Nanobody substitutions against a plant Defective in cullin neddylation protein

The surface this nanobody covers is a mostly helical patch on a Defective in cullin neddylation protein from green plants. Every structure and binding effect described here comes from computation, not experiment.

Target sequence: MRTSLGQKVLLLAWKMEAQRMGFFSREEFSRGLRALGATTLDKLKKALPKLEEEVDSNPAAFSSFFTFAFKFCLTEPRQKIIDIETAAQMLAIAMPPSEPHLAPFTSFLQAQQEYKAVNLDQWTSFQRFAEEVRPDCSNFDESQAWPLLLDNYVEHIKKHQQETL

Starting nanobody: QVQLQESGGGLVQAGGSLRLSCAASGSTASIYETGWYRQAPGKQRELLASINIAGIIKYADSVKDRFTISRDNAKNTVYLQINSLKPEDTAVYYCNSKTGSWGGPTEEYWGQGTQVTVSS

The predicted pose of the binder on its target:
């Protein structure tokens, strides 16, 4: 089992962001959080098992959480993309460790050299891909509008299947 | 509130390795990111590697295949393994920790630095 510490931190941050009030500045937001103090953080920590259950059992909650994971990696103003290494690491944190596409896809991302970064459309498309496409990609439908990154991943998987046969 | 102490520097021959340590004390629970920087004489301080509270690691391209950042939360210590050292890696190495709440103001803390000297 992969470490759940990074996932636990991310779940807490996701829920704190969802509860954020409409502050105009980071200083006002931080002052508000400090005024709420350890009690607010303690309440979130005690809610952690419920948060884990929510994302595990509710597809809409997981989609919200998975989208937040991408945004968590955006550290610069106007940044819209994350580099391949960051994307691979965050996939490992945000996706269930039991997801059959997780290890092959992150390995593919790190081995390929055509893409230097991932955008939000590619990110959310991988979530949908993981839900719909079999591990061997046998039901992948080229006629659907998938990002080219995922077409390339499928070709990679099928080529490796041929090489091992 | 946070004190950082680097150690592990020294003189090493080219091709050699060192493990740098950044031990944190004080209000360490508030640290959300720790990074390693270096500054060579006459140059600007540059970020080499960082690790955040979620476990996301980033490396500068110049050191990506030779340096490894890691963390031991039980010891409040962040390490930088620096391998295949070149004379160009000669610098003072600093650790930096950032504290504060997510989305809020950042306080930064720096150690005093540890000298790494790579002979040819």
């Amino acid at each position: 089992m992969r470490t759940s510490l990074g996932q636990k931190v991310l779940l807490l941050a996701w829920k704190m962001e969802a509860q954020r009030m409409g502050f105009f500045s980071r200083e006002e937001f931080s002052r508000g959080l400090r005024a709420l103090g350890a009690t607010t953080l303690d309440k979130l920590k005690k809610a952690l098992p419920k948060l884990e259950e929510e994302v595990d059992s509710n597809p809409a909650a997981f989609s919200s959480f998975f989208t937040f994971a991408f945004k968590f990696c955006l550290t610069e103003p106007r940044q819209k993309i994350i580099d391949i290494e960051t994307a691979a690491q965050m996939l490992a944190i945000a996706m269930p460790p039991s997801e059959p596409h997780l290890a092959p896809f992150t390995s593919f991302l790190q081995a390929q050299q055509e893409y230097k970064a991932v955008n939000l459309d590619q990110w959310t498309s991988f979530q949908r891909f993981a839900e719909e496409v079999r591990p061997d990609c046998s039901n992948f439908d080229e006629s659907q509008a998938w990002p080219l990154l995922l077409d390339n991943y499928v070709e990679h998987i099928k080529k490796h299947q041929q090489e091992t046969l | 509130q946070v004190q950082l102490q680097e150690s592990g520097g020294g003189l090493v021959q080219a091709g050699g390795s060192l493990r740098l340590s950044c031990a944190a004390s004080g209000s360490t629970a508030s640290i959300y990111e720790t990074g390693w920087y270096r500054q060579a004489p006459g140059k600007q301080r540059e970020l080499l590697a960082s690790i955040n509270i979620a476990g996301i690691i980033k490396y500068a391209d110049s050191v990506k295949d030779r340096f490894t950042i890691s963390r031991d939360n039980a010891k409040n210590t962040v390490y930088l393994q620096i391998n295949s050292l070149k004379p160009e890696d000669t610098a003072v190495y600093y650790c930096n920790s950032k504290t504060g709440s997510w989305g809020g103001p950042t306080e930064e803390y720096w150690g005093q630095g540890t000298q790494v000297t790579v002979s040819s």

Numbering is sequential along each chain. Initially, the binder's CDR2 rests I53 against target V9, A54 against F72, and I56 against T86, Q89, M90 and I93. Its I57 backbone hydrogen-bonds to target Q89, and W102 in CDR3 also meets F72. Each candidate is compared with the parent, the best design so far.

1. Q: What happens with K58W in CDR2 plus G103N and G104R in CDR3? A: Predicted affinity decreases sharply. In the parent, binder K58 grazes target T86, G104 grazes R26, and G103 has no lasting contact. The candidate cannot be placed reliably, so contacts offer no explanation.

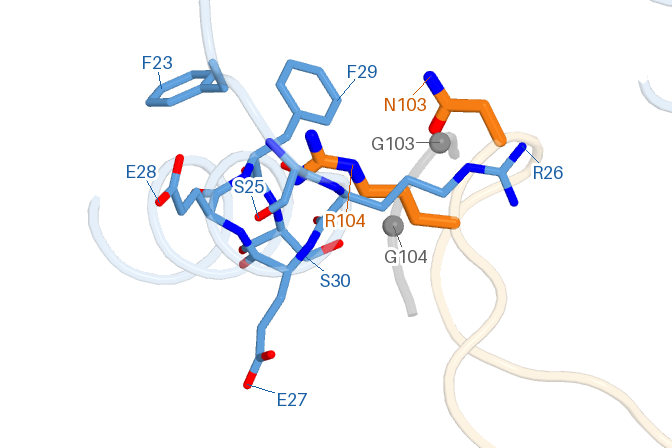
G103N and G104R, overlaid on the parent's pose near target R26 and F29, with old side chains gray, new ones orange and target residues blue. Here and below, any dashes link polar atoms that lie close in one sampled model; only those that persist from model to model count as bonds in the text.

2. Q: What does A54V do in CDR2? A: It increases predicted affinity. The binder's alanine lies against target F72 alone, while valine, in a shifted pose, also reaches V9 and L10. Two extra methyl groups probably fill this hydrophobic space better. This candidate becomes the parent.

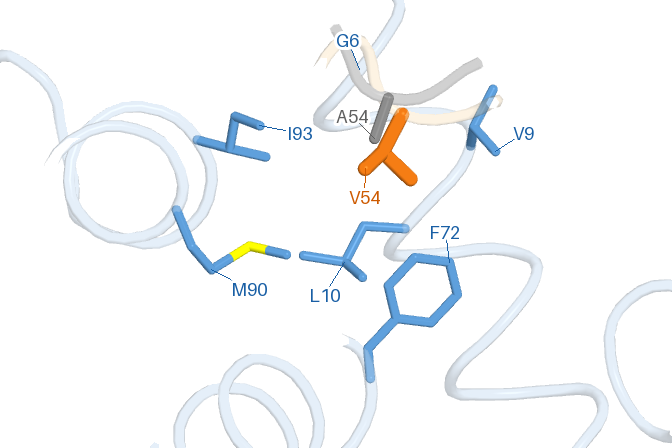
A54V with target V9, L10 and F72.

3. Q: How do S30F in CDR1, N52K in CDR2 and T99S in CDR3 fare? A: Predicted affinity decreases. Binder S30 lies against target R34 and hydrogen-bonds to it through the backbone, whereas phenylalanine only brushes F29. Position 52 trades a light touch on target F72 for one on T75, and 99 loses its touch on R34. As the pose shifts, binder K58 gains a salt bridge to target D83, but V54 leaves L10, which may matter more.

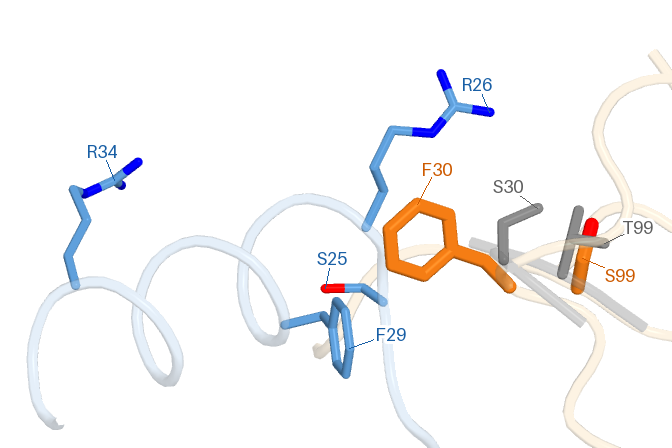
S30F and T99S near target F29 and R34.

4. Q: What follows from Y32F in CDR1? A: Predicted affinity is about the same, so the parent stays. The binder's tyrosine rests on target S30; without the hydroxyl, the pose shifts and the ring has no lasting partner. That contact seems dispensable.

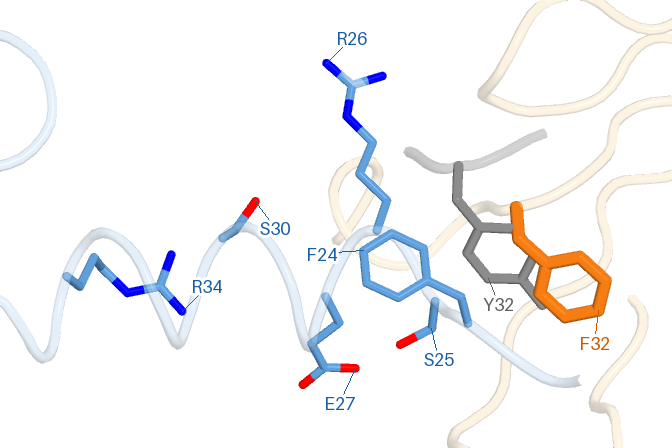
Y32F near target S30.

5. Q: And I53S in CDR2? A: A large decrease in predicted affinity follows. The binder's isoleucine nestles against target V9 and F72, while serine, in an altered pose, only skims these, F29 and L33. A small polar group probably leaves this oily site poorly filled.

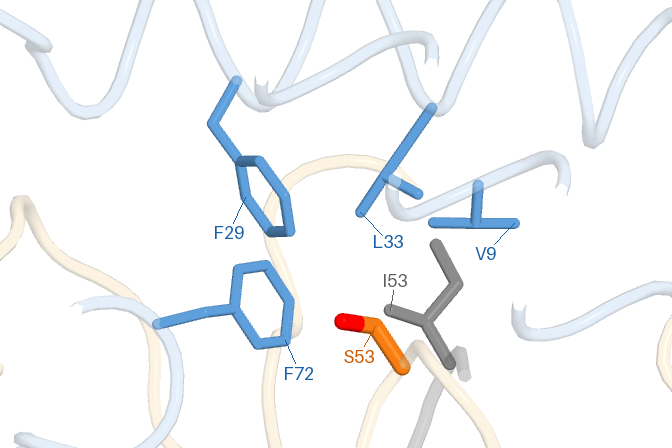
I53S among target V9, F29, L33 and F72.

6. Q: What comes of I56L in CDR2 with G100N and S101M in CDR3? A: Predicted affinity hardly changes, and the parent is kept. In a shifted pose, the binder's leucine retains target Q89 and M90 and exchanges T86 for I93, suggesting that a similar hydrocarbon serves here. Position 100 loses faint contacts with target R31 and R34, while 101 swaps a backbone hydrogen bond to R31 for contact with F72.

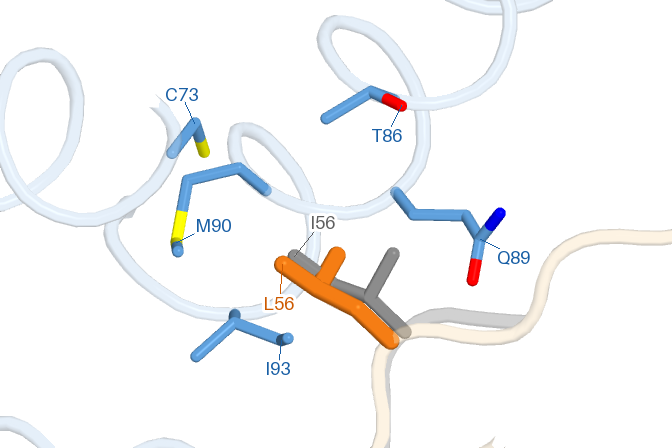
I56L beside target T86, Q89, M90 and I93.

7. Q: What about I56K and K58L in CDR2 with T99Q in CDR3? A: Predicted affinity decreases greatly, and no dependable pose emerges. Parent I56 sits against target T86, Q89 and M90, while K58 skims D83 and T86, and T99 skims R34. Putting a charge beside the target's methionine could be costly, though that substitution is not isolated.

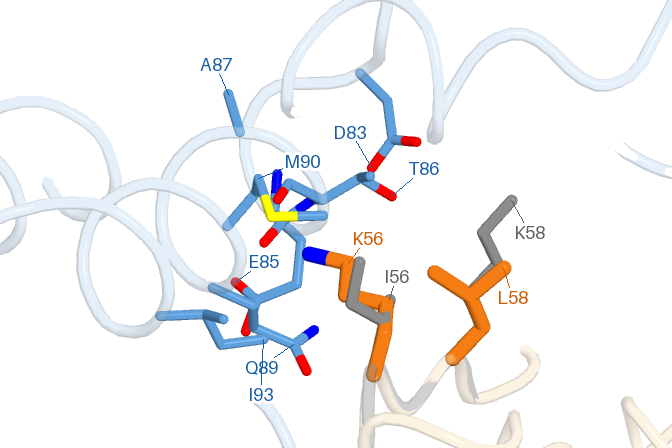
I56K and K58L, overlaid on the parent's pose near target D83, T86, Q89 and M90.

8. Q: How does the binder respond to A29G and S30G in CDR1 with S101G in CDR3? A: Predicted affinity stays roughly level, and the parent stands. Binder positions 29 and 30 let go of target R34, and 101 trades its backbone bond to R31 for a brush with R26. The pose moves, bringing binder W102 against target F29. Those arginine contacts appear replaceable.

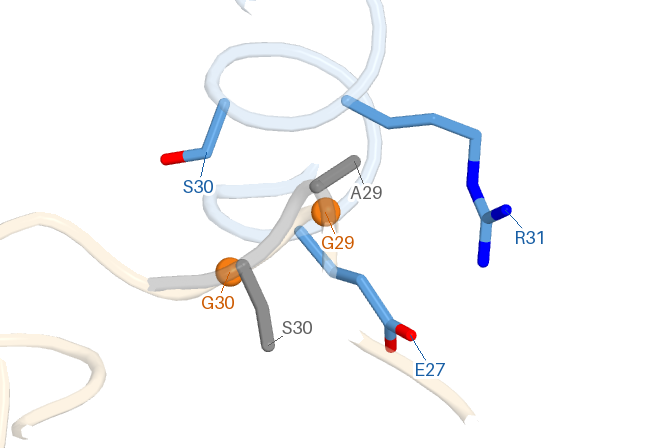
A29G and S30G near target E27, S30 and R31, with the parent overlaid on the new pose.

9. Q: What does T99N do in CDR3? A: It leaves predicted affinity essentially unchanged and is not kept. The binder's threonine only grazes target R34, and asparagine has no regular partner, so little seems at stake. The pose adjusts, bringing binder V54 against target I93.

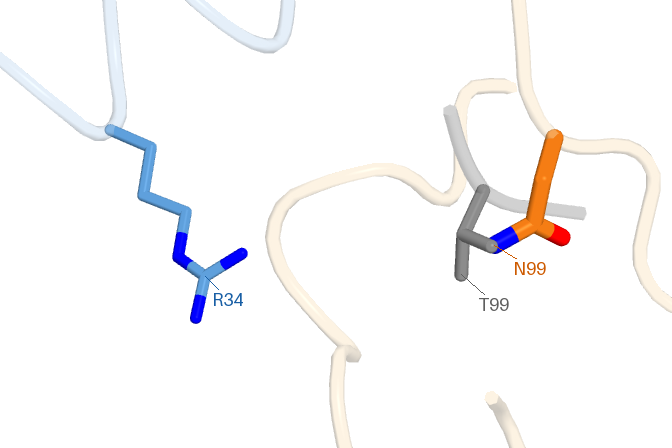
T99N near target R34.

10. Q: What if Y32F in CDR1, K58V in CDR2 and T99I in CDR3 are combined? A: There is no clear change in predicted affinity, so the parent remains. Binder positions 32 and 99 lose target S30 and R34, and 58 keeps only its light touch on T86. With the pose shifted, binder V54 gains target I93, and W102 gains V9 and A13, perhaps offsetting the losses.

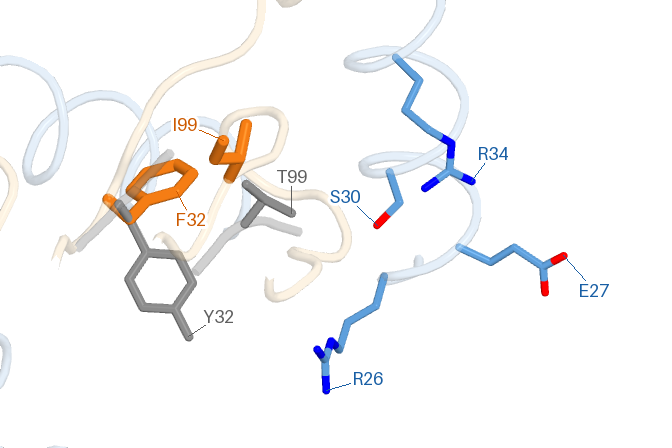
Y32F and T99I near target S30 and R34.

11. Q: What results from Y32Q in CDR1 with S101M and G103Y in CDR3? A: Predicted affinity increases. Binder G103 has no lasting contact, but tyrosine lies against target E17 and R20, where a ring with a polar tip may suit the long, charged side chains. Position 32 loses target S30, 101 loses its bond to R31, and the shifted pose brings binder V54 against I93. The tyrosine is a plausible contributor, though untested alone. All three substitutions pass into the new parent.

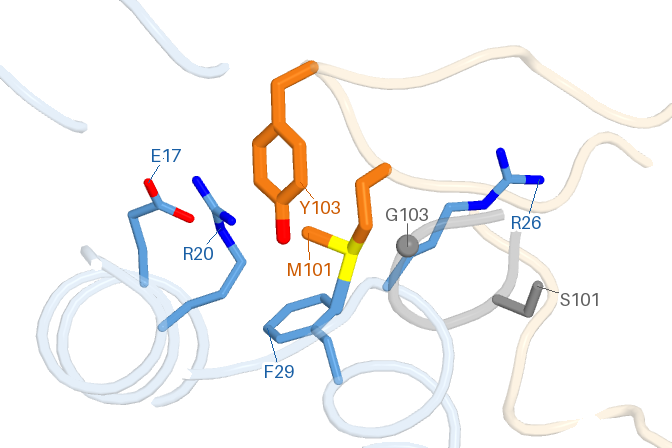
G103Y and S101M near target E17 and R20, with the previous parent overlaid on the new pose.

12. Q: How do V54P in CDR2 and Y103W and P105S in CDR3 fare? A: Predicted affinity decreases steeply. Binder V54 contacts target G6, V9, L10, F72 and I93; proline keeps only G6 and F72, and neighboring I53 loses F72. Tryptophan leaves target E17 but meets R20, R26 and F29, hydrogen-bonding to R26 and S30. Binder W102 gains target M16, and 105 stays unengaged. The weakened CDR2 packing may outweigh these gains.

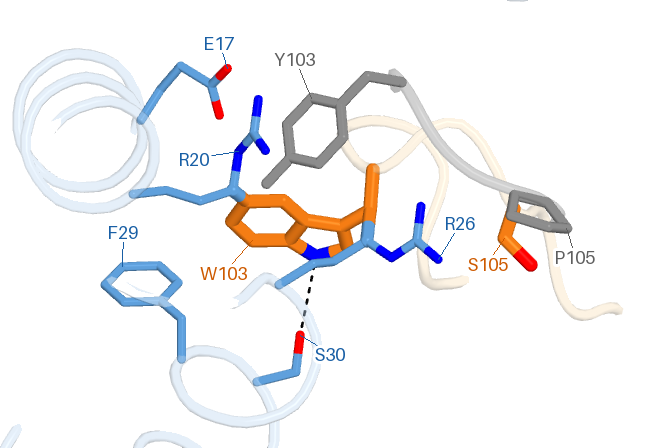
Y103W and P105S near target R20, R26, F29 and S30.

13. Q: What happens with N52L, G55F and I56K, all in CDR2? A: The result is a large decrease in predicted affinity, with no trustworthy pose. Parent N52 and G55 lightly touch target F72 and Q89 respectively, while I56 covers T86, Q89, M90 and I93. Lysine may suit that site poorly, or phenylalanine may crowd the loop.

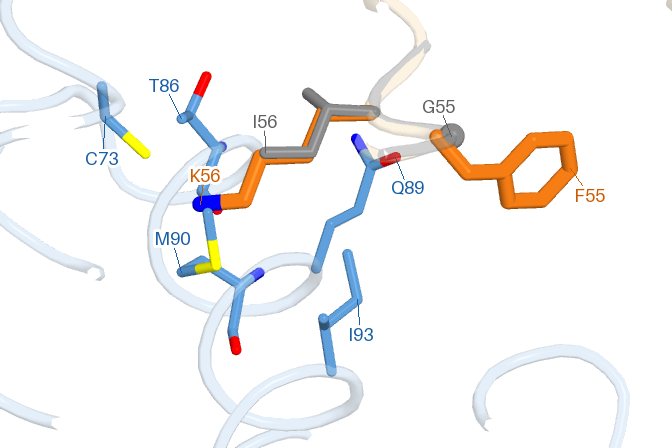
I56K and G55F, overlaid on the parent's pose near target Q89, M90 and I93.

14. Q: What about V54A in CDR2 with M101S and Y103G in CDR3? A: Restoring these starting residues decreases predicted affinity markedly. The binder's alanine keeps only target F72, glycine loses E17 and R20, and serine adds just faint contacts with S25 and R26. This fits the earlier benefit of valine, though the tyrosine's share cannot be separated.

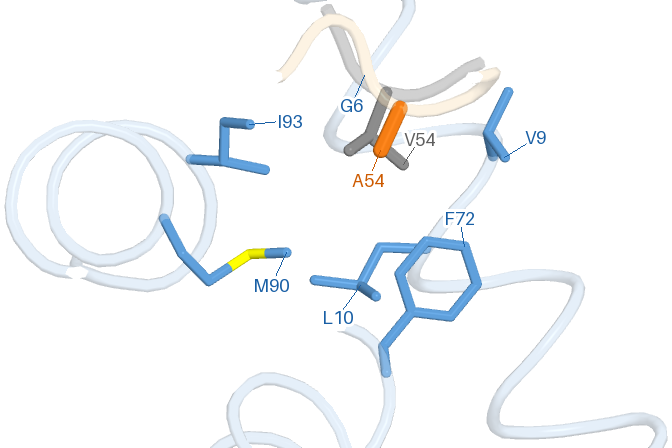
V54A among target G6, V9, L10, F72 and I93.

15. Q: What do I53F and V54I in CDR2 do alongside P105A in CDR3? A: Predicted affinity decreases substantially. The binder's phenylalanine keeps target V9 and F72 and adds L33. Isoleucine also keeps V9 and F72 and adds M90, but loses G6, L10 and I93. Binder A105 brushes target R26, W102 gains F29, and Y103 gains S25. Two larger neighbors may be too bulky to seat well together.

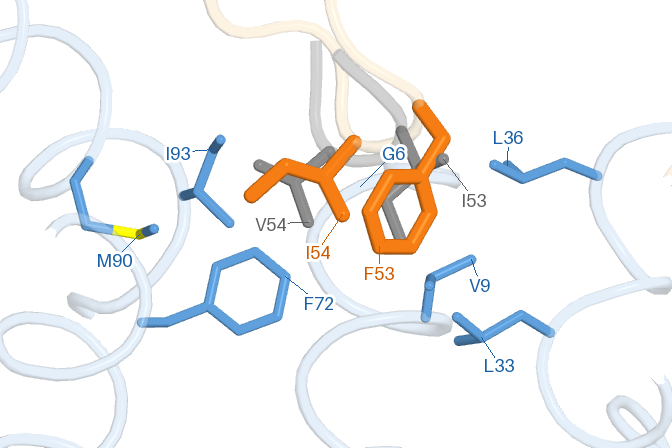
V54I and I53F among target V9, L33, F72 and M90.

16. Q: What follows from G55S and I56N in CDR2 with T99D in CDR3? A: Predicted affinity decreases heavily, and the binder's placement becomes uncertain. Parent G55 skims target Q89, I56 covers the patch around M90, and T99 has no lasting contact. Asparagine probably replaces isoleucine's hydrophobic surface poorly, although the other substitutions may contribute.

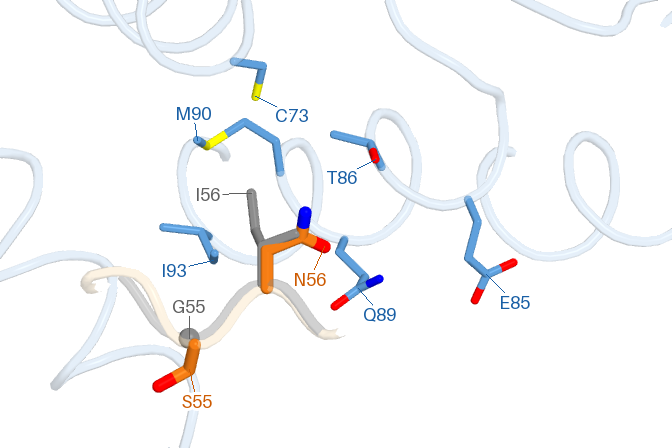
I56N and G55S, overlaid on the parent's pose near target T86, Q89, M90 and I93.

The best design overall is candidate 11, carrying Y32Q, A54V, S101M and G103Y. Its predicted affinity is far higher than the starting nanobody's, and its interface is modelled with moderate confidence.

Final nanobody: QVQLQESGGGLVQAGGSLRLSCAASGSTASIQETGWYRQAPGKQRELLASINIVGIIKYADSVKDRFTISRDNAKNTVYLQINSLKPEDTAVYYCNSKTGMWYGPTEEYWGQGTQVTVSS

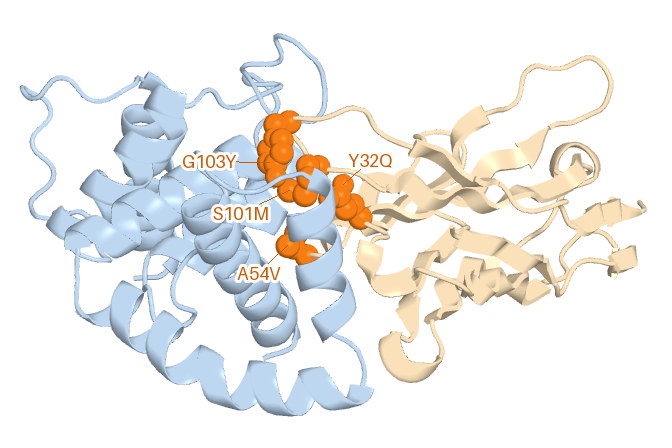
The final complex, with the target pale blue, the binder pale orange and side chains that differ from the start as orange spheres.

The predictions favor a closely fitted hydrophobic CDR2: isoleucine at 53 against target V9 and F72, valine at 54 among G6, V9, L10, F72 and I93, and isoleucine or leucine at 56 beside Q89, M90 and I93. The binder's I57 backbone adds a hydrogen bond to target Q89. In CDR3, they favor aromatic rings, with W102 against target E17 and F68, and Y103 against E17 and R20, though neither is tested alone. Binder positions 32, 99 and 101 appear more tolerant.

The predictions argue against serine at binder position 53 and favor valine over alanine at 54. On evidence from combined substitutions only, they also advise avoiding proline at 54, enlarging 53 and 54 together, replacing G55, and placing charged or polar side chains at 56.